The binder covers a face of its target where oily strand residues lie side by side, ringed by loops that carry several positive charges. Three helices reach across it. The target is DNA ligase, the enzyme that seals breaks in DNA strands; the chain here may be only one domain of it. All the structures and binding outcomes below come from a structure prediction model, not from laboratory measurement.

Target sequence: MLKEYKTKRDFKKTSEPAGSSRKRSSAQPMFVVQEHHSSHLHYDVRLEIDGVLASWAVPKGPPLDPADKRLAVKTEDHPMEYGTFEGEIPKGEYGGGTVSMWDKGTYENSKLKKDGILMSMKSAVKAGHIEIIFFGKKLKGKYAFIRTAFSGEKKNWLMIKMKIT
Starting design: QEEYILKNFEKLTAEMAEYEGYKRLVRKMQREFKKFDELFKKGSDDPDYHREMYRLVDRIEKLLTELFDVMLKFAEENQ

Here is the predicted structure of the unmutated complex.
Amino acid sequence: MLKEYKTKRDFKKTSEPAGSSRKRSSAQPMFVVQEHHSSHLHYDVRLEIDGVLASWAVPKGPPLDPADKRLAVKTEDHPMEYGTFEGEIPKGEYGGGTVSMWDKGTYENSKLKKDGILMSMKSAVKAGHIEIIFFGKKLKGKYAFIRTAFSGEKKNWLMIKMKIT
Amino acid sequence: QEEYILKNFEKLTAEMAEYEGYKRLVRKMQREFKKFDELFKKGSDDPDYHREMYRLVDRIEKLLTELFDVMLKFAEENQ
């Protein structure tokens, strides 16, 4: 789960946590949204799933208006310890720039299978269709993440705020 | 009914496959995603690269908004 994260980094040169993959079940799994100030600003949205942070880069940031459909690029899983990371990654290293916290909180899985039983978050990611409720300071309410069929890359997803019914 | 569209996204895209408004948007979107994927793979510190990347993302997101509007209209007329 963290193999790609570790191969992309030199922990002698960066203050990013090396971390470990731990499987935890939490009644209230965490989420974080981090601002990444590199050669261009983007946001990283991370969801705790099975002891790691499943991650998407969202160039224009999470949507706060249901009318906005945001491109979200799936990236490597991150260790849980990264959820509180703020700091500088040296120029020349993978992901060089400044990382700061934009939002954090917990989320609730709301993705149902056809039979009405809750679909696990791991299965929802694999299927390319996540539905969750955020309990953050900025991100609140029901959201969908949907993997697109419009490109040749499976990394391209949409992040969408759902209207309250 | 955006929730209906999201829950039925795969079904609706199959039903709309020959709908001309949908087809035109999908062709535009595929072209922009192809440019985005090529540019994203390239990577650069060049200010022109970042300006182009931002403009591509902006165009893609506007097309996605338009696509959802077309899908909503289709669902309302055929449900």
């Amino acid at each position: 789960m963290l193999k790609e994260y570790k191969t992309k980094r030199d922990f002698k040169k960066t203050s990013e946590p090396a971390g470990s993959s731990r499987k935890r079940s939490s009644a209230q799994p965490m989420f974080v949204v981090q601002e990444h100030h590199s050669s261009h600003l983007h946001y990283d949205v991370r969801l705790e799933i099975d002891g790691v942070l499943a991650s998407w880069a969202v160039p224009k940031g999470p949507p706060l208006d249901p009318a906005d459909k945001r491109l979200a690029v799936k990236t490597e899983d991150h260790p849980m310890e990264y959820g509180t990371f703020e700091g500088e990654i040296p120029k020349g290293e993978y992901g060089g720039g400044t990382v700061s916290m934009w939002d954090k909180g917990t989320y609730e899985n709301s993705k149902l299978k056809k039979d009405g039983i809750l679909m696990s978050m791991k299965s929802a990611v694999k299927a390319g269709h996540i539905e969750i409720i955020f309990f953050g300071k900025k991100l609140k309410g029901k959201y969908a993440f949907i993997r697109t069929a419009f490109s040749g890359e499976k990394k391209n997803w949409l992040m969408i705020k759902m209207k309250i019914t | 009914q955006e929730e209906y569209i999201l829950k039925n996204f795969e079904k609706l895209t199959a039903e709309m496959a020959e709908y001309e408004g949908y087809k035109r948007l999908v062709r535009k979107m595929q072209r922009e995603f192809k440019k985005f994927d090529e540019l994203f793979k390239k990577g650069s510190d060049d200010p022109d690269y970042h300006r182009e990347m931002y403009r591509l993302v902006d165009r893609i997101e506007k097309l996605l908004t338009e696509l959802f509007d077309v899908m909503l209209k289709f669902a309302e007329e055929n449900q």

In the starting model, helix 1 of the binder sets Glu2 and Glu3 against the target's Lys69 and Lys142, and Leu6 against Ile146, Ile160 and Met162. Helix 2 brings Phe33, Phe36 and Phe40 to an oily patch around the target's Leu71, Val73 and Phe150. Helix 3 runs from His50, near the target's Ser39 and His40, past Asp58 and Glu61, which both pair with Lys60, to Leu64 and Phe68 near Lys69. This design is the first current lead. Each variant changes the current lead, and replaces it only if it is the better predicted binder.

Problem: Asp37, in helix 2 of the binder, packs on the target's Glu153 and hydrogen-bonds to Asn156. The mutation is Asp37Tyr, a large aromatic ring for a small acid. What happens to predicted binding?

Solution: The variant is a poorer predicted binder, and the current lead stays. Tyr37 still packs on Glu153, keeps a hydrogen bond to Asn156 and also packs on it. Local contacts therefore don't explain the loss. The ring's bulk may disturb the fit more widely, since Lys7 in helix 1 loses its salt bridge with the target's Glu131.

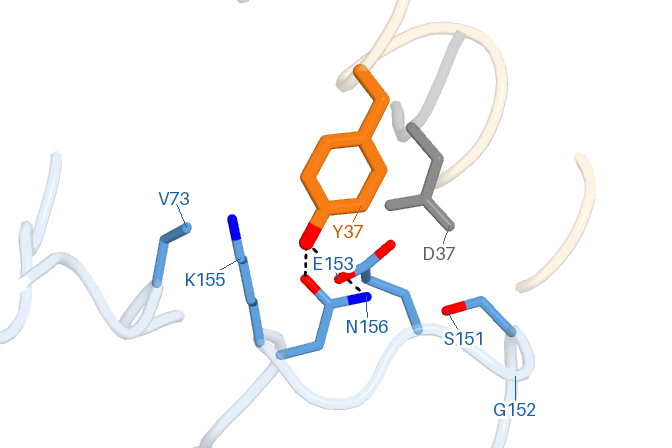
Asp37Tyr, with the old side chain in gray, the new one in orange and target residues, including Glu153 and Asn156, in blue. Each close-up shows one of several predicted models, with close polar atoms joined by dashes; the discussion ignores those that don't recur across predictions.

Problem: Three mutations come together: Leu6Met and Lys7Leu in helix 1, and Met29Tyr in helix 2. Leu6 packs on the target's Ile146, Ile160 and Met162; Lys7 pairs with Glu131 but sits close to the like-charged Lys142; Met29 packs on Phe150. Does the trio help, hurt or neither?

Solution: Predicted binding is about level with the current lead, which is kept. Met6 has no lasting contact with the target and Leu7 only grazes His129, while Tyr29 packs on Phe150 and Asn156 and hydrogen-bonds to Asn156. The binder also settles in a somewhat different position. Gains at Tyr29 may offset losses in helix 1, but the three effects can't be separated.

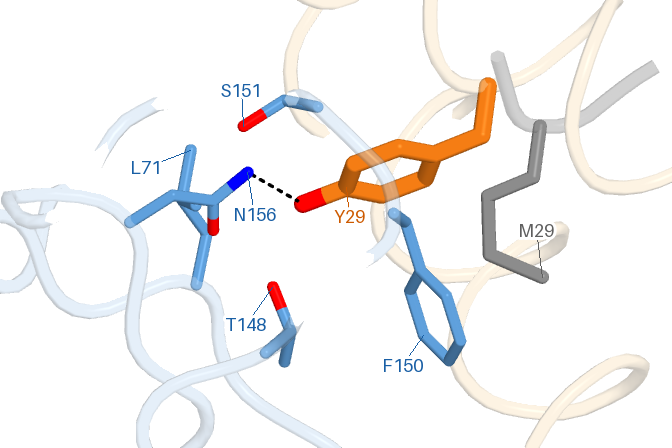
Met29Tyr, drawn with target residues Leu71, Phe150 and Asn156 among others.

Problem: Here Phe36Leu in helix 2 joins Leu64Ile and Phe68Ser in helix 3. Phe36 packs on the target's Leu71 and Val73, Leu64 on Lys69, Phe150 and Leu158, and Phe68 on Lys69 and Ile160. How does the variant compare?

Solution: It is predicted to bind far more weakly, so the lead is unchanged. Leu36 makes only slight contact with Leu71 and Asn156, Ile64 no longer reaches Phe150, and Ser68 makes no steady contact. The likely reason is lost oily surface, though the share of each mutation is unknown.

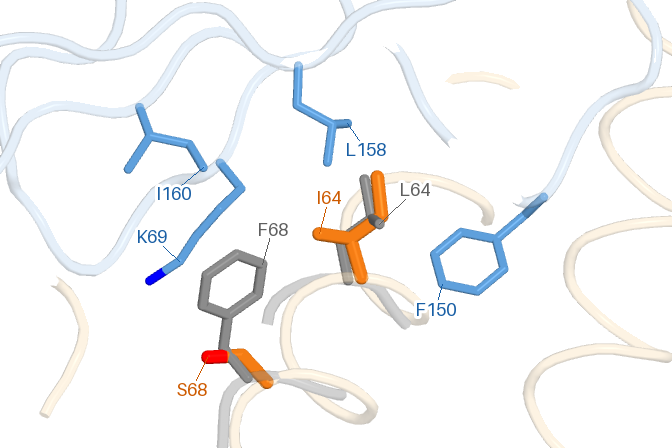
Leu64Ile and Phe68Ser, drawn with target residues Lys69, Phe150, Leu158 and Ile160.

Problem: The next variant combines Glu3Asp, Phe33Glu and Phe68His. Glu3 pairs with the target's Lys142 and packs on Met162. Phe33, in helix 2, packs on Leu71, Phe150, Ser151 and Asn156, and Phe68 packs on Lys69 and Ile160. Can these replacements hold the interface?

Solution: They are expected to hurt binding badly, and the current lead remains. Asp3 only brushes Met162 and Thr165. Glu33 hydrogen-bonds to Thr148 and Ser151 and still packs on Phe150, but gives up Leu71; His68 keeps Lys69 and loses Ile160. A charged group is probably a poor substitute for an aromatic ring on the oily patch, although three mutations share the blame.

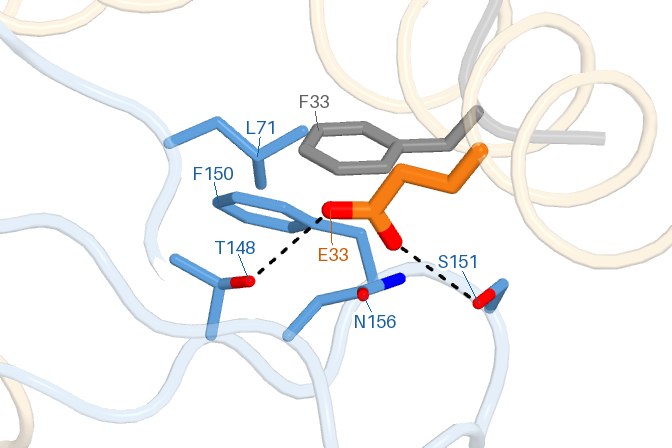
Phe33Glu, drawn with target residues including Leu71, Thr148, Phe150 and Ser151.

Problem: Glu2, near the start of helix 1, forms a salt bridge with the target's Lys69. The mutation Glu2Lys reverses its charge. What does the model predict?

Solution: Reversing the charge is predicted to weaken binding, and the lead is kept. Lys2 finds a hydrogen bond to the backbone of Pro66, but now lies close to Lys69. Repulsion between the two positive charges, in place of attraction, is the likely reason.

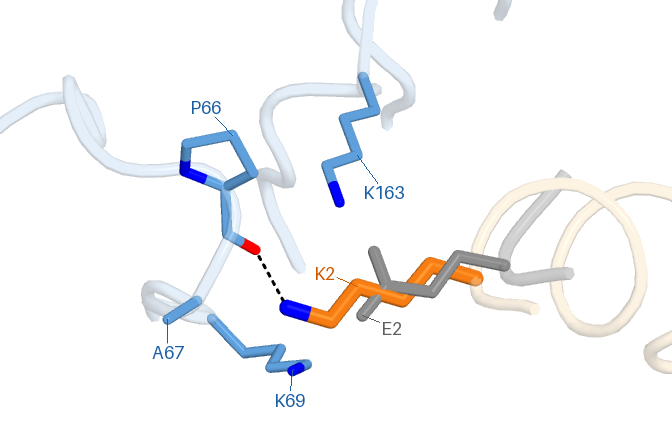
Glu2Lys, drawn with target residues Pro66, Ala67, Lys69 and Lys163.

Problem: Position 37 is changed again, this time by Asp37Ser. In the current lead, Asp37 packs on the target's Glu153 and hydrogen-bonds to Asn156. Does a small, uncharged side chain serve as well?

Solution: The model sees little difference, and the current lead stays. Ser37 makes only faint contact with Glu153 and Asn156. The acid's contacts here seem to add little, perhaps because its own negative charge faces that of Glu153.

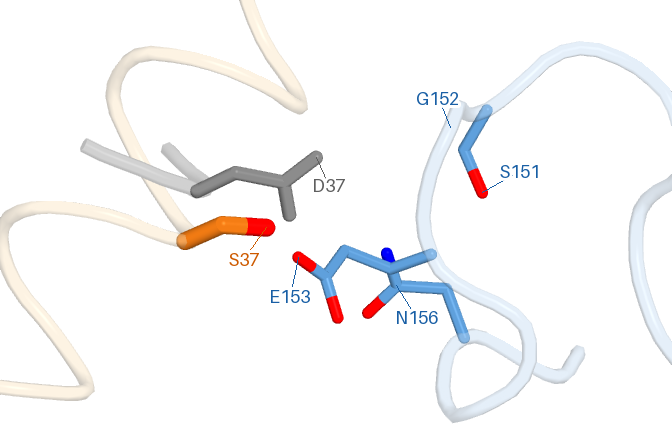
Asp37Ser, drawn with target residues Ser151, Gly152, Glu153 and Asn156.

Problem: Asp37Glu keeps the charge at this same place in helix 2 and lengthens the side chain. The shorter acid packs on the target's Glu153 and hydrogen-bonds to Asn156. What does the extra length bring?

Solution: Once more the variant roughly matches the lead in predicted binding, and isn't carried forward. Glu37 hydrogen-bonds to both Ser151 and Asn156, yet sits against the like-charged Glu153. The added hydrogen bond and the repulsion may cancel.

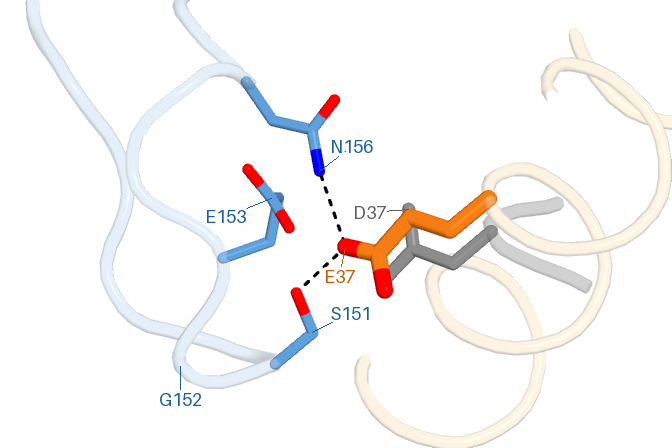
Asp37Glu, drawn with target residues Ser151, Gly152, Glu153 and Asn156.

Problem: Three mutations fall in helix 2: Tyr22Ile, Phe33Gln and Phe40His. Tyr22 just grazes the target's Phe150. Phe33 packs on Leu71, Phe150, Ser151 and Asn156, and Phe40 packs on Val73. How does the variant fare?

Solution: It is a far poorer predicted binder, so the lead stands. Ile22 and His40 have no steady contact with the target, and Gln33 keeps only a hydrogen bond to Asn156. Replacing oily rings with polar groups probably strips cover from the patch, but the variant doesn't show which mutation matters most.

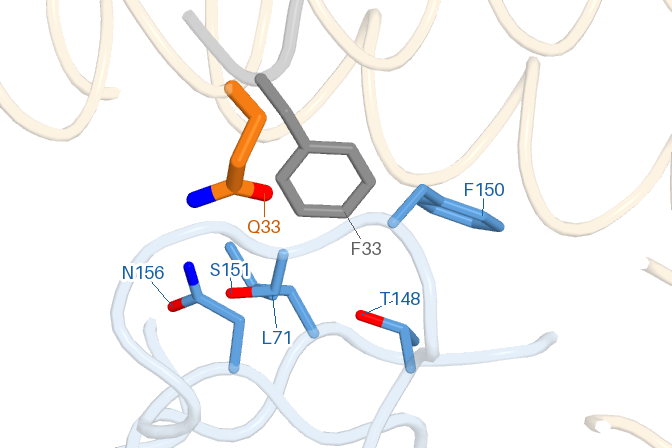
Phe33Gln, drawn with target residues including Leu71, Phe150 and Asn156.

Problem: Phe40Thr in helix 2 is combined with Glu61Ala and Leu64Phe in helix 3. Phe40 packs on the target's Val73. Glu61 pairs with Lys60, packs on Lys69 and Arg70, and hydrogen-bonds to the backbone of Leu71; Leu64 packs on Lys69, Phe150 and Leu158. Is the exchange worthwhile?

Solution: Not in the model, which gives weaker predicted binding and leaves the lead in place. Thr40 loses touch with the target and Ala61 only skims Lys60 and Lys69. Phe64 keeps its neighbors and adds Thr148. The losses at 40 and 61 may outweigh that gain, though the mutations weren't tried apart.

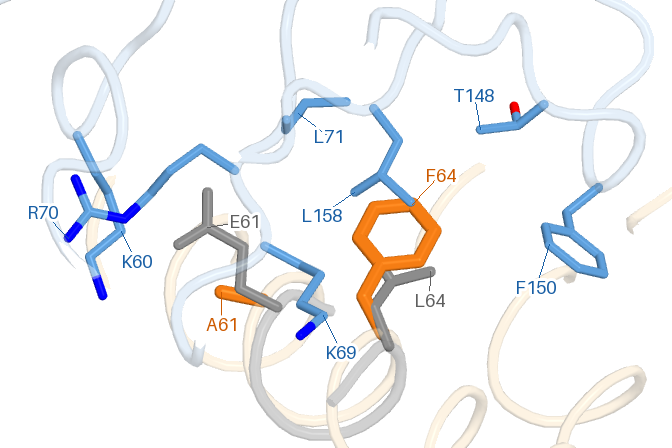
Leu64Phe and Glu61Ala, drawn with target residues including Lys60, Lys69, Arg70 and Phe150.

Problem: Thr65, in helix 3, makes only light contact with the target's Ala67. The mutation Thr65Trp puts a very large aromatic side chain there. Does more surface mean better predicted binding?

Solution: The tryptophan variant is predicted to bind more weakly, and the current lead is retained. Trp65 does pack on Ala67 and hydrogen-bonds to its backbone, so the local contacts don't explain the result. Its bulk may cost fit elsewhere: Phe9 in helix 1 no longer packs on the target's Phe150.

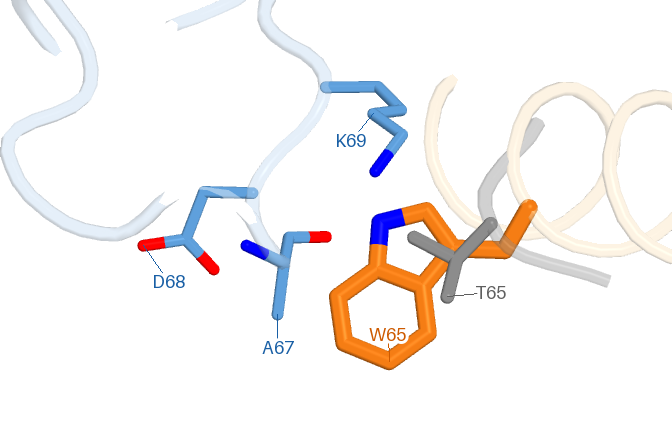
Thr65Trp, drawn with target residues Ala67, Asp68 and Lys69.

Problem: Glu3, in helix 1, forms a salt bridge with the target's Lys142 and packs on Met162. Glu3Asn, made alone, removes the charge but keeps a polar side chain. What becomes of predicted binding?

Solution: This mutation is predicted to strengthen binding, and the variant becomes the current lead. Asn3 packs on Met162 and Lys163 and hydrogen-bonds to the backbone of Lys163. That polar contact probably more than makes up for the lost salt bridge.

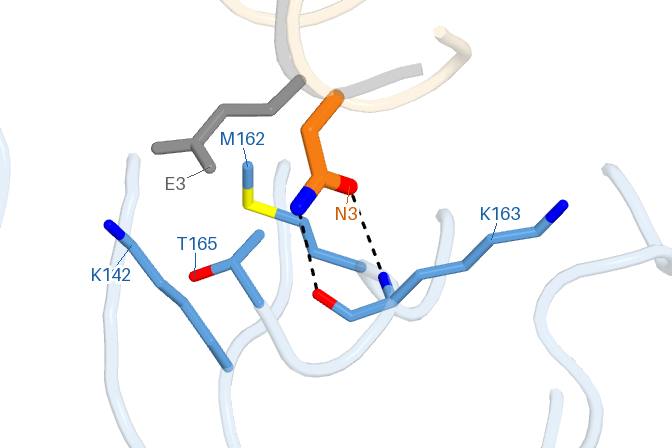
Glu3Asn, drawn with target residues Lys142, Met162, Lys163 and Thr165.

Problem: With Asn3 now in place, attention turns to His50 in helix 3, which packs on the target's Ser39 and His40. The mutation is His50Trp. Does the larger ring change the outcome?

Solution: Predicted binding hardly moves, and the current lead is kept. Trp50 hydrogen-bonds to Ser39 and packs on His40. Either aromatic side chain seems to suit this loop.

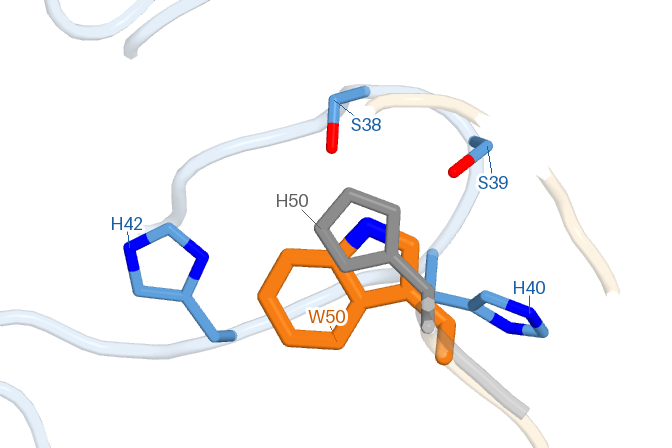
His50Trp, drawn with target residues Ser38, Ser39, His40 and His42.

Problem: Tyr54, one turn further along helix 3, packs on the target's Lys60. Tyr54Trp swaps one aromatic side chain for a larger one. Is there anything to gain?

Solution: The two are about equal as predicted binders, so the lead doesn't change. Trp54 packs on Lys60 just as the tyrosine does, and one flat ring probably does the work of the other.

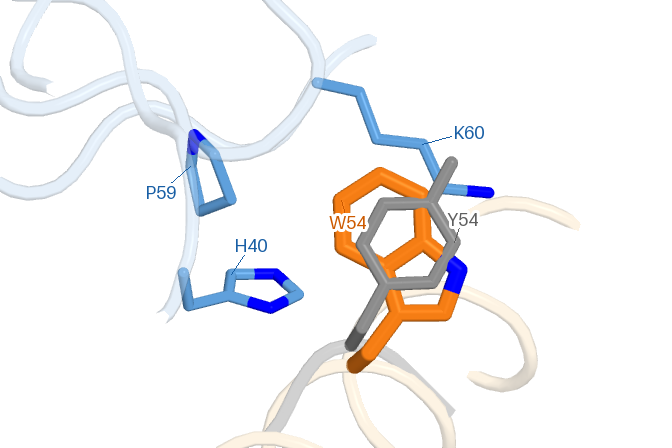
Tyr54Trp, drawn with target residues His40, Pro59 and Lys60.

Problem: Asp58, also in helix 3, forms a salt bridge with the target's Lys60. Asp58Gly takes the side chain away. How much does the model miss it?

Solution: Very little: the variant is on a par with the lead, which stays. Gly58 scarcely meets Lys60, and Glu61 loses its own salt bridge with that lysine too. Charge pairing at Lys60 may count for little, perhaps because the lysine is exposed to water.

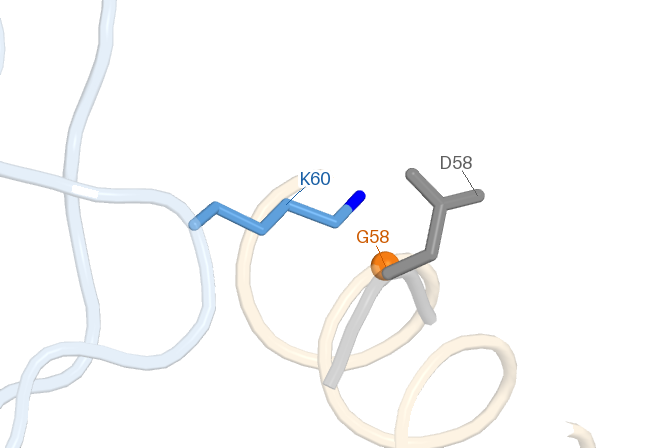
Asp58Gly, drawn with target residue Lys60.

Problem: Lys41, in helix 2, forms a salt bridge with the target's Glu153. The mutation Lys41Ala removes the charge and most of the side chain. Is the pairing needed?

Solution: Apparently not, as predicted binding is much the same and the current lead is kept. Ala41 has no steady contact with the target. The lost salt bridge probably contributed little.

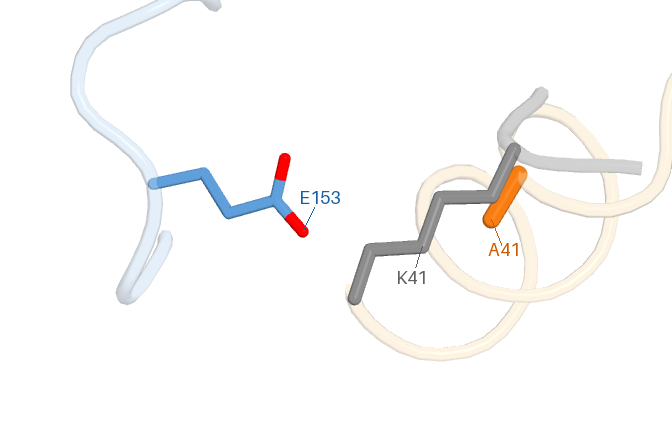
Lys41Ala, drawn with target residue Glu153.

Problem: Three mutations are joined: Gln30Glu in helix 2, and His50Trp and Phe68Ile in helix 3. In the current lead, Gln30 packs on the target's Phe150, His50 on Ser39 and His40, and Phe68 on Lys69, Leu158 and Ile160. What does the model make of the set?

Solution: The set is a better predicted binder and becomes the current lead. Glu30 still packs on Phe150, Trp50 on His40 and Ile68 on Lys69. Elsewhere, Lys34 gains contact with Ser151 and Ile60 with Leu71. These contacts don't clearly explain the gain. His50Trp alone made little difference, so the benefit may lie in Gln30Glu, Phe68Ile or the combination.

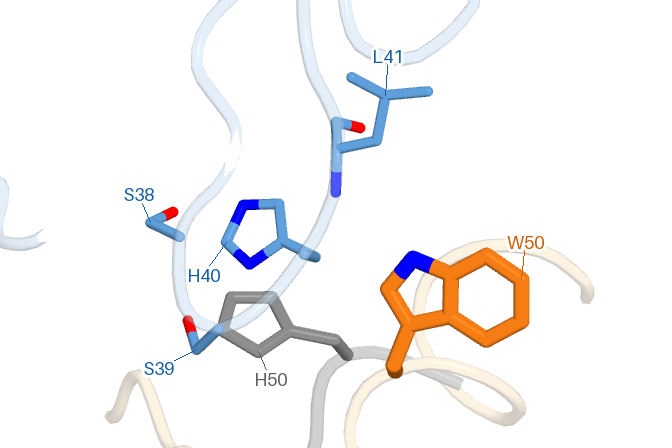
His50Trp, drawn with target residues Ser38, Ser39, His40 and Leu41.

This last variant is the best design overall, and is predicted to bind much more tightly than the starting design. It carries Glu3Asn, Gln30Glu, His50Trp and Phe68Ile.

Final design: QENYILKNFEKLTAEMAEYEGYKRLVRKMEREFKKFDELFKKGSDDPDYWREMYRLVDRIEKLLTELIDVMLKFAEENQ

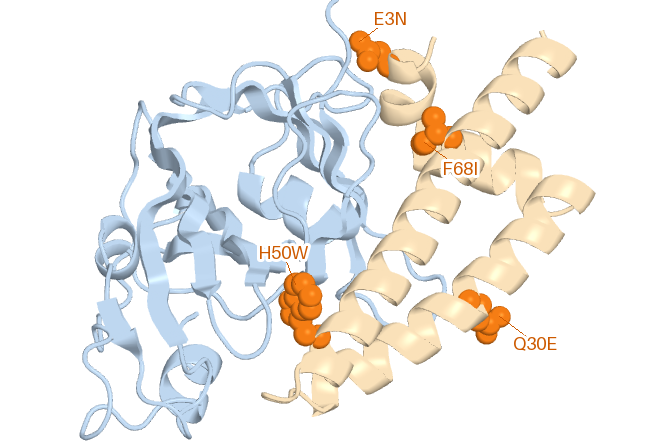
The whole final complex, target in pale blue and binder in pale orange, with the changed side chains at positions 3, 30, 50 and 68 as orange spheres.

What does this target want from a binder? The predictions favor an oily center. Phe33, Phe36 and Phe40 cover the target's Leu71, Val73 and Phe150, and every variant that replaces one of them is a poorer predicted binder. Those changes always came in groups, so the cost of each is uncertain. Leu64 belongs to the same surface, but its replacements were also tried only in company.

At the edges, chemistry should match the neighbor. Position 2 favors a negative charge facing Lys69, and a lysine there is expected to hurt. Position 3 favors asparagine, which reaches the backbone of Lys163; aspartate appeared only in a much poorer group. Glu61 is worth keeping, though its removal was never tested alone. Position 68 accepts isoleucine in the best design, while serine and histidine appeared only in much poorer groups.

Some positions are forgiving. Position 50 takes histidine or tryptophan, and position 54 tyrosine or tryptophan. The salt bridges of Asp58 and Lys41 look dispensable one at a time. Position 37 tolerates aspartate, glutamate or serine, but not tyrosine.

The predictions advise against polar groups in the oily center, a positive charge beside Lys69, and large rings at positions 37 and 65, where new local contacts did not bring stronger predicted binding.